The target is a bacterial DUF4241 domain-containing protein.

Target sequence: MSTVTANPSGITLIEEELGGFGGFPDHLYLIDCGDGKFACNNATMSDGTVLDGLATFPTPDDAMHYTGLLKGLNGELVKKSFEEAREIAKGKPRLNCVLLFVAGHIVEVHFVR

Starting minibinder sequence: SNIFEVPLSDGRIFRVELSPEAAAAVRAGKLVLVAIRERDANGRNRYTFQLFLYEKSRPFFIQ

Every structure and binding outcome here comes from computation, not from experiment.

## Design 1: L51Q

With the starting binder as the reference, what does the strand replacement L51Q do?

Prediction: It is expected to destabilize the complex. Binder L51 rests against target I11 and pairs its backbone with target S46. The variant cannot be placed reliably, so its contacts are unknown, but polar glutamine is probably a poorer partner for isoleucine.

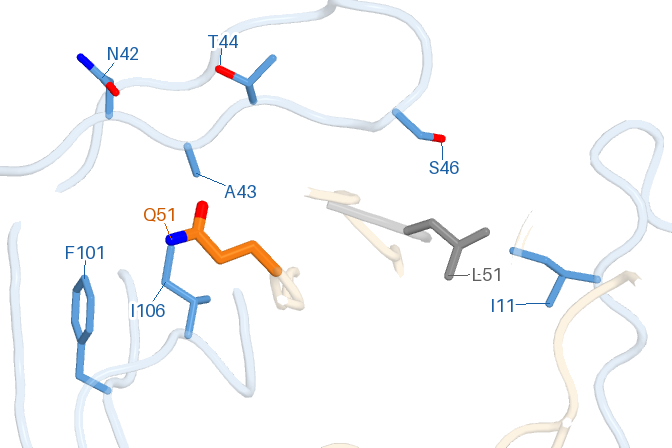
L51Q, overlaid on the reference pose near target I11 and S46, with the old side chain gray, the new one orange and target residues blue. Here and below, any dashes link polar atoms that lie close in one sampled model; the description keeps to bonds found in a majority of the models.

## Design 2: R15Q

How does the binder fare with R15Q in its second strand?

Prediction: Predicted affinity falls. Binder R15 makes a backbone hydrogen bond with target I14, which glutamine could also make. With no dependable model of the variant complex, the contacts leave this loss unexplained.

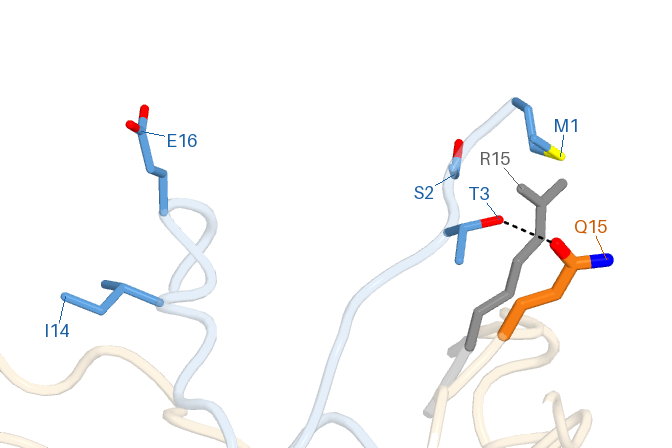
R15Q beside target I14 and E16.

## Design 3: L53D

What happens when L53D puts an acid in the binder's fourth strand?

Prediction: The predicted effect is negative. Binder L53 lies against target T44, and their backbones hydrogen-bond. Where aspartate would sit is uncertain, but it offers less nonpolar surface and may be costly to shield from water.

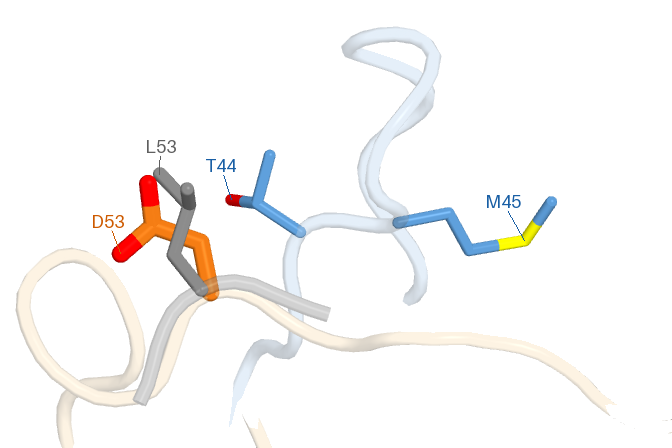
L53D beside target T44 and M45.

## Design 4: R12S

What follows from shortening a second-strand side chain with R12S?

Prediction: The replacement is predicted to destabilize the complex. Binder R12 only grazes target E17, G19, G22 and G23, and the serine variant has no trustworthy placement. Arginine may supply a longer-range attraction to this acidic stretch of the target.

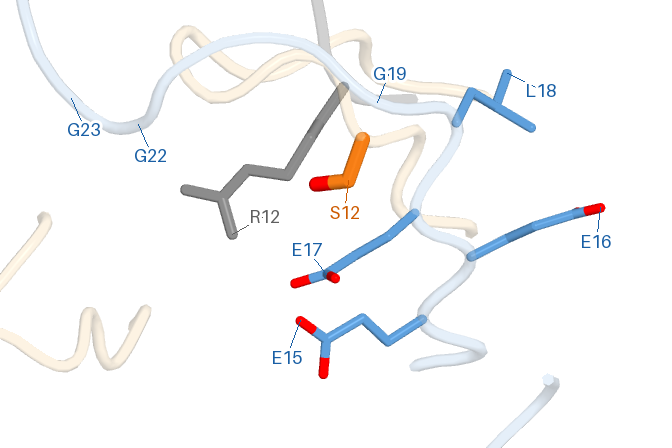
R12S, overlaid on the reference pose near target E15, E16 and E17.

## Design 5: D10F and R12H

How do D10F in a binder loop and R12H in the adjoining strand act together?

Prediction: Modelled affinity falls. Binder D10 sits against target F21 and G22 and bonds to the F21 backbone, while binder R12 makes glancing contacts. The new binding arrangement is unresolved. Losing arginine's charge would fit Design 4, but either replacement could be responsible.

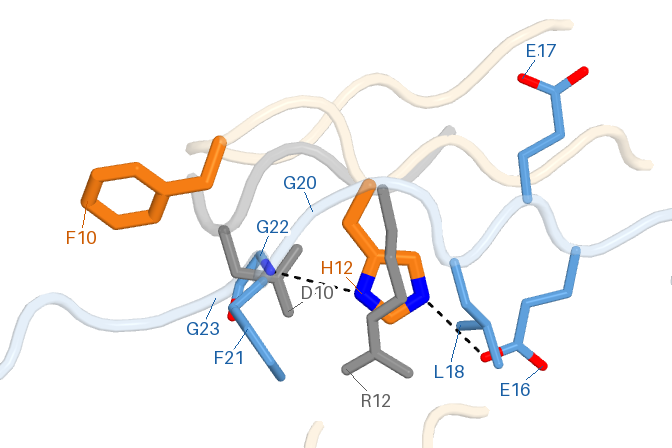
D10F and R12H near target E17, F21 and G22.

## Design 6: I13R

What does adding a positive charge to the second strand with I13R do?

Prediction: Predicted affinity is about unchanged, so the reference stays. Binder I13 brushes target E16 and L18; arginine brushes target E15, E16 and E17 without forming a salt bridge. Elsewhere, hydrogen bonds from binder Y47 to target E108 and binder Q63 to target K92 disappear.

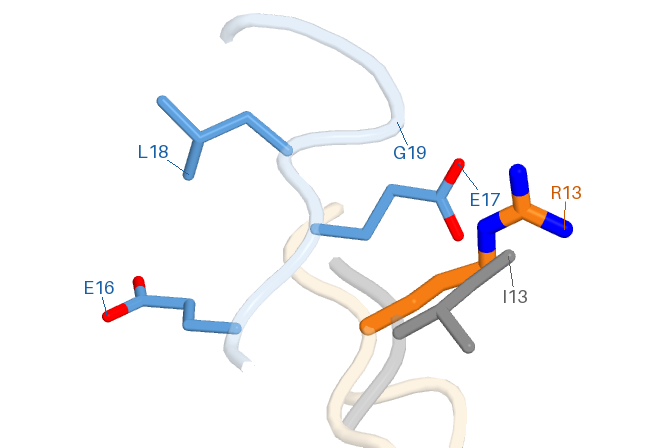
I13R near target E16, E17 and L18.

## Design 7: L8E

How does the complex respond to L8E in the binder's first strand?

Prediction: The computed effect is negative. Binder L8 lies just within reach of target E108. The variant's position is uncertain, but a glutamate here would plausibly bring two negative charges together.

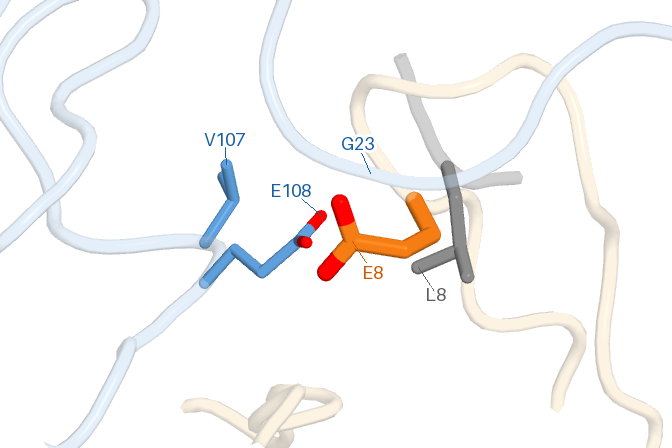
L8E, overlaid on the reference pose near target G23, V107 and E108.

## Design 8: V32D

What comes of placing an acid in the third strand with V32D?

Prediction: Predicted affinity rises, and this design becomes the reference. Binder V32 hardly reaches target I106, whereas aspartate lies against target H105 and hydrogen-bonds to it. Carboxylates are good hydrogen-bond acceptors for histidine, and this pairing appears to outweigh a lost salt bridge between binder R39 and target E83.

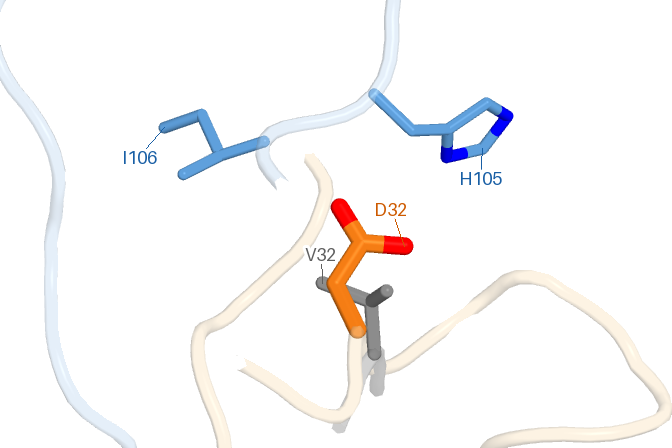
V32D beside target H105 and I106.

## Design 9: R58H

What is the effect of R58H in the binder's fifth strand?

Prediction: The predicted effect is neutral, and the replacement is not kept. Binder R58 skims target C40, N41 and N42, and histidine skims only N41. Neither side chain seems to contribute much.

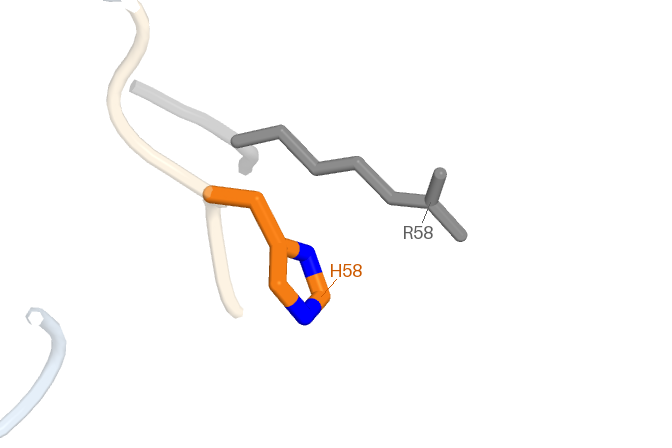
R58H, with no target residue close enough to be drawn.

## Design 10: Y54R and S57Y

What happens when one binder loop receives both Y54R and S57Y?

Prediction: The pair is predicted to stabilize the complex greatly, and both enter the reference. At binder position 54, arginine keeps tyrosine's contact with target H105 and adds a hydrogen bond to the backbone of target G104. At position 57, serine's hydrogen bond to target N41 gives way to a tyrosine nestled against target A43, F101 and I106.

An aromatic ring can cover that nonpolar patch as serine cannot, and arginine is a good donor for a backbone carbonyl. Both probably help, but this design cannot separate their shares.

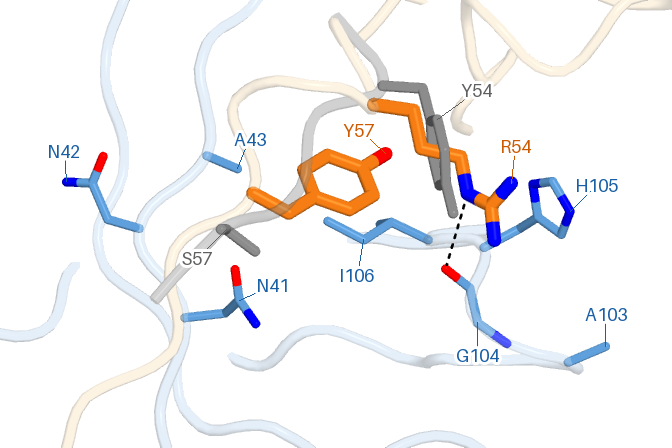
Y54R and S57Y near target N41, A43, G104, H105 and I106.

## Design 11: L8V

How does the smaller nonpolar side chain of L8V fare in the first strand?

Prediction: Computed affinity rises, and L8V joins the reference. Leucine lightly touches target G22, G23 and E108; valine is similarly peripheral, near target G23, F24 and E108. Binder R12 gains contact with target E16 and binder V34 with target V107, while binder R37 loses its hydrogen bond to target H110. Valine may help neighbouring residues settle, without bringing the charge of L8E.

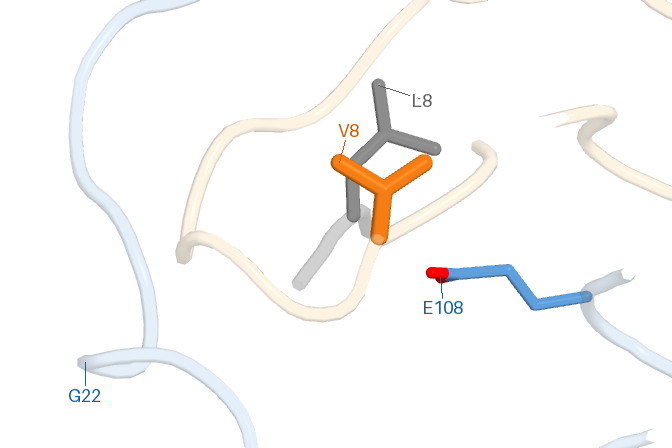
L8V near target G22 and E108.

## Design 12: F60D

What does exchanging a fifth-strand ring for an acid, F60D, do?

Prediction: Predicted affinity falls sharply. Binder F60 presses against target C40, N41, N42, D52, R94 and L95 and pairs with the C40 backbone. Aspartate retains only contact with target N41 and a hydrogen bond to the backbone of target N42. Binder F61 takes over the backbone pairing, and binder D32 loses its hold on target H105 and I106. The ring seems to fill a broad site that a small acid cannot.

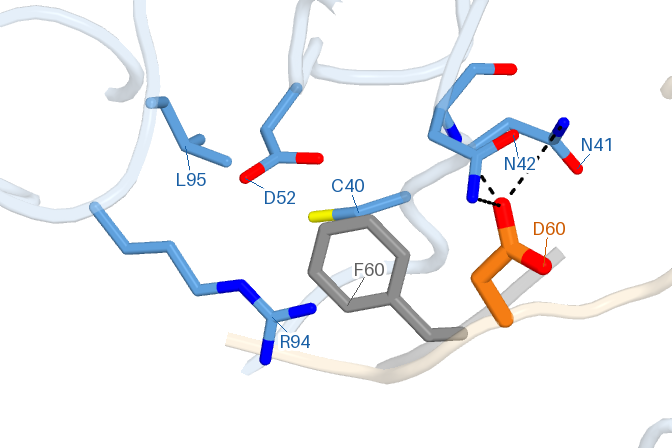
F60D among target C40, N41, N42, D52, R94 and L95.

## Design 13: E17L

What if E17L removes a charge from the binder's second strand?

Prediction: Modelled affinity holds about level, and the reference stays. Leucine lies against target I14 as glutamate does, although the backbone hydrogen bond to target T12 drops out. The carbon portion of either side chain apparently suffices for this contact.

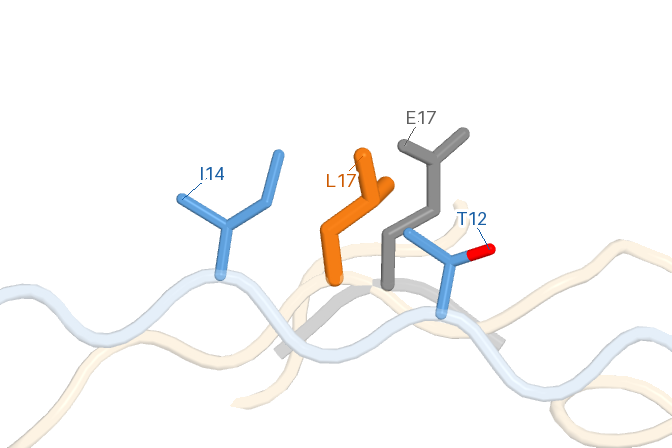
E17L beside target T12 and I14.

## Design 14: F49H

How does a more polar ring in the fourth strand, F49H, affect the complex?

Prediction: Predicted stability is much the same, so F49 is retained. In the reference it only grazes target I11 and L13, while histidine sits more firmly against I11. Binder G11 gains backbone bonds to target G19 and G20, and binder V34 loses contact with target V107, with no clear net benefit.

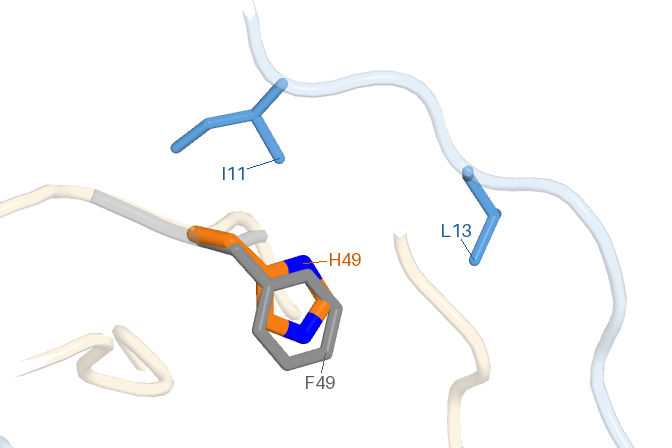
F49H beside target I11 and L13.

## Design 15: E17R

What does reversing a binder charge with E17R do?

Prediction: The computed effect is neutral, and the reference is unchanged. Arginine preserves both the backbone bond to target T12 and the contact with target I14. Together with E17L, this suggests that charge matters little here.

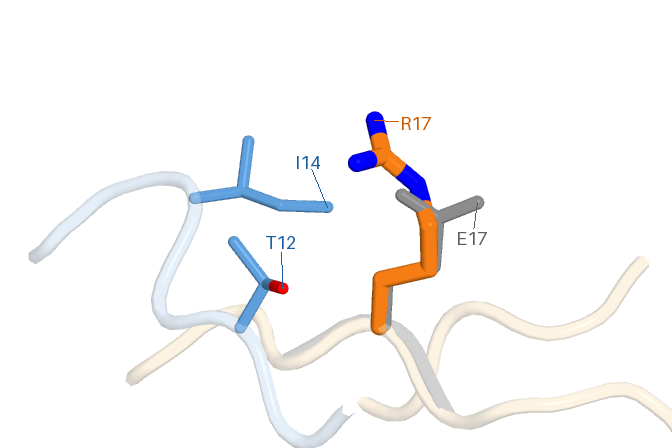
E17R beside target T12 and I14.

## Design 16: E5K and E17L

What results from combining the first-strand replacement E5K with E17L?

Prediction: Predicted affinity barely moves, and neither is kept. Binder E5 sits near the like charge of target E17, but lysine finds no lasting partner there. Binder L17 keeps the backbone bond to target T12 and this time loses contact with target I14. Removing an apparent repulsion brings no evident gain in this pair.

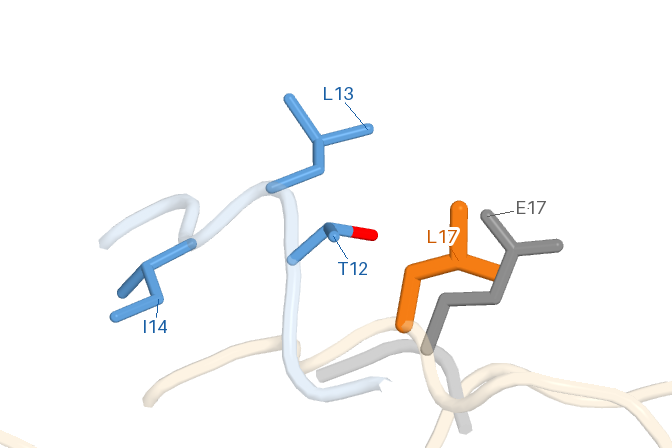
E17L near target T12, L13 and I14.

## Design 17: R54S

How does the binder fare with the loop replacement R54S?

Prediction: It is predicted to destabilize the complex severely. Binder R54 hydrogen-bonds to target H105 and the backbone of target G104, and lies along H105. Serine makes no persistent contact, probably because it is too short. Binder I62 also loses its backbone bond to target F38 and its contact with target C40. This single replacement shows that position 54 matters to the prediction in its own right.

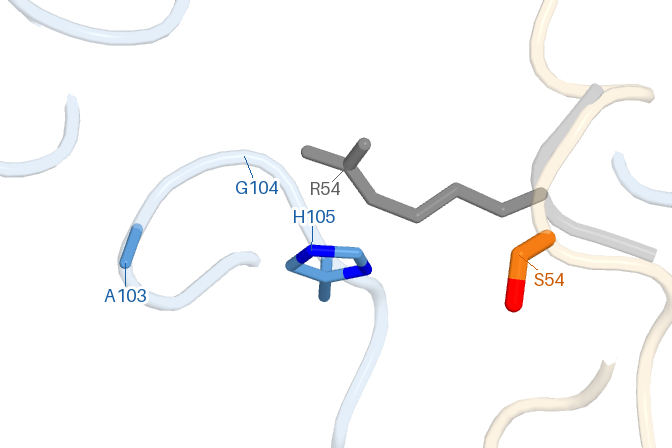
R54S near target A103, G104 and H105.

## Design 18: L31E and Y57E

What do two added acids, L31E in the third strand and Y57E in a loop, do?

Prediction: The predicted effect is strongly negative. Binder L31 has no regular target partner, and its replacement only brushes target S46. Binder Y57 covers target A43, F101 and I106, whereas glutamate merely skims target N41 and N42. Binder D32 also loses its bonds to target H105 and I106. Uncovering the nonpolar patch is the likelier cause, though L31E may contribute.

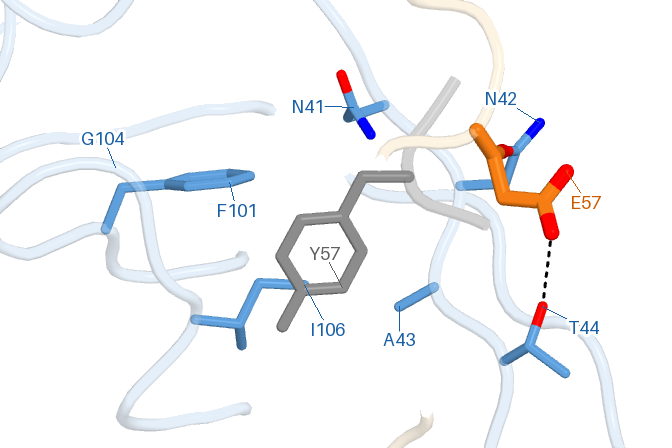
Y57E near target N41, N42, A43, F101 and I106.

## The resulting binder

The best design overall is Design 11, which carries L8V, V32D, Y54R and S57Y. Its predicted affinity is far above that of the start, and its interface is modelled with confidence.

Final sequence: SNIFEVPVSDGRIFRVELSPEAAAAVRAGKLDLVAIRERDANGRNRYTFQLFLREKYRPFFIQ

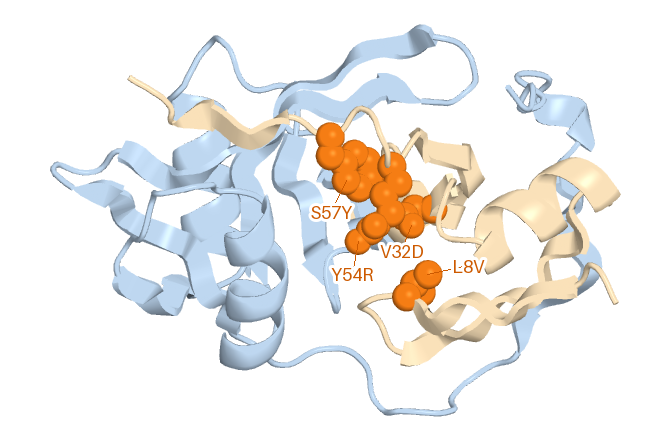
The whole final complex, with the target pale blue, the binder pale orange and the side chains that differ from the start as orange spheres.

## What this target wants

The predictions favor a binder whose backbone pairs with the target's strands around T12 to E17, F38 to T44 and V107 to V109. On that framework, they favor a large nonpolar ring at binder position 60, against target C40, R94 and L95, and a long hydrogen-bond donor, arginine, at position 54, reaching target G104 and H105. Aspartate at binder position 32 engages the same histidine. Tyrosine at binder position 57 appears to suit target A43, F101 and I106, although it is never tested alone.

Elsewhere on the binder, the predictions favor leucine at 51 and 53, arginine at 12 and 15, and a small nonpolar residue at 8. Positions 5, 13, 17, 49 and 58 tolerate the replacements tried without gaining from them. The changes to avoid are acids at 8, 53, 60 and probably 57, glutamine at 15 or 51, and shortening the arginine at 12 or 54 to serine.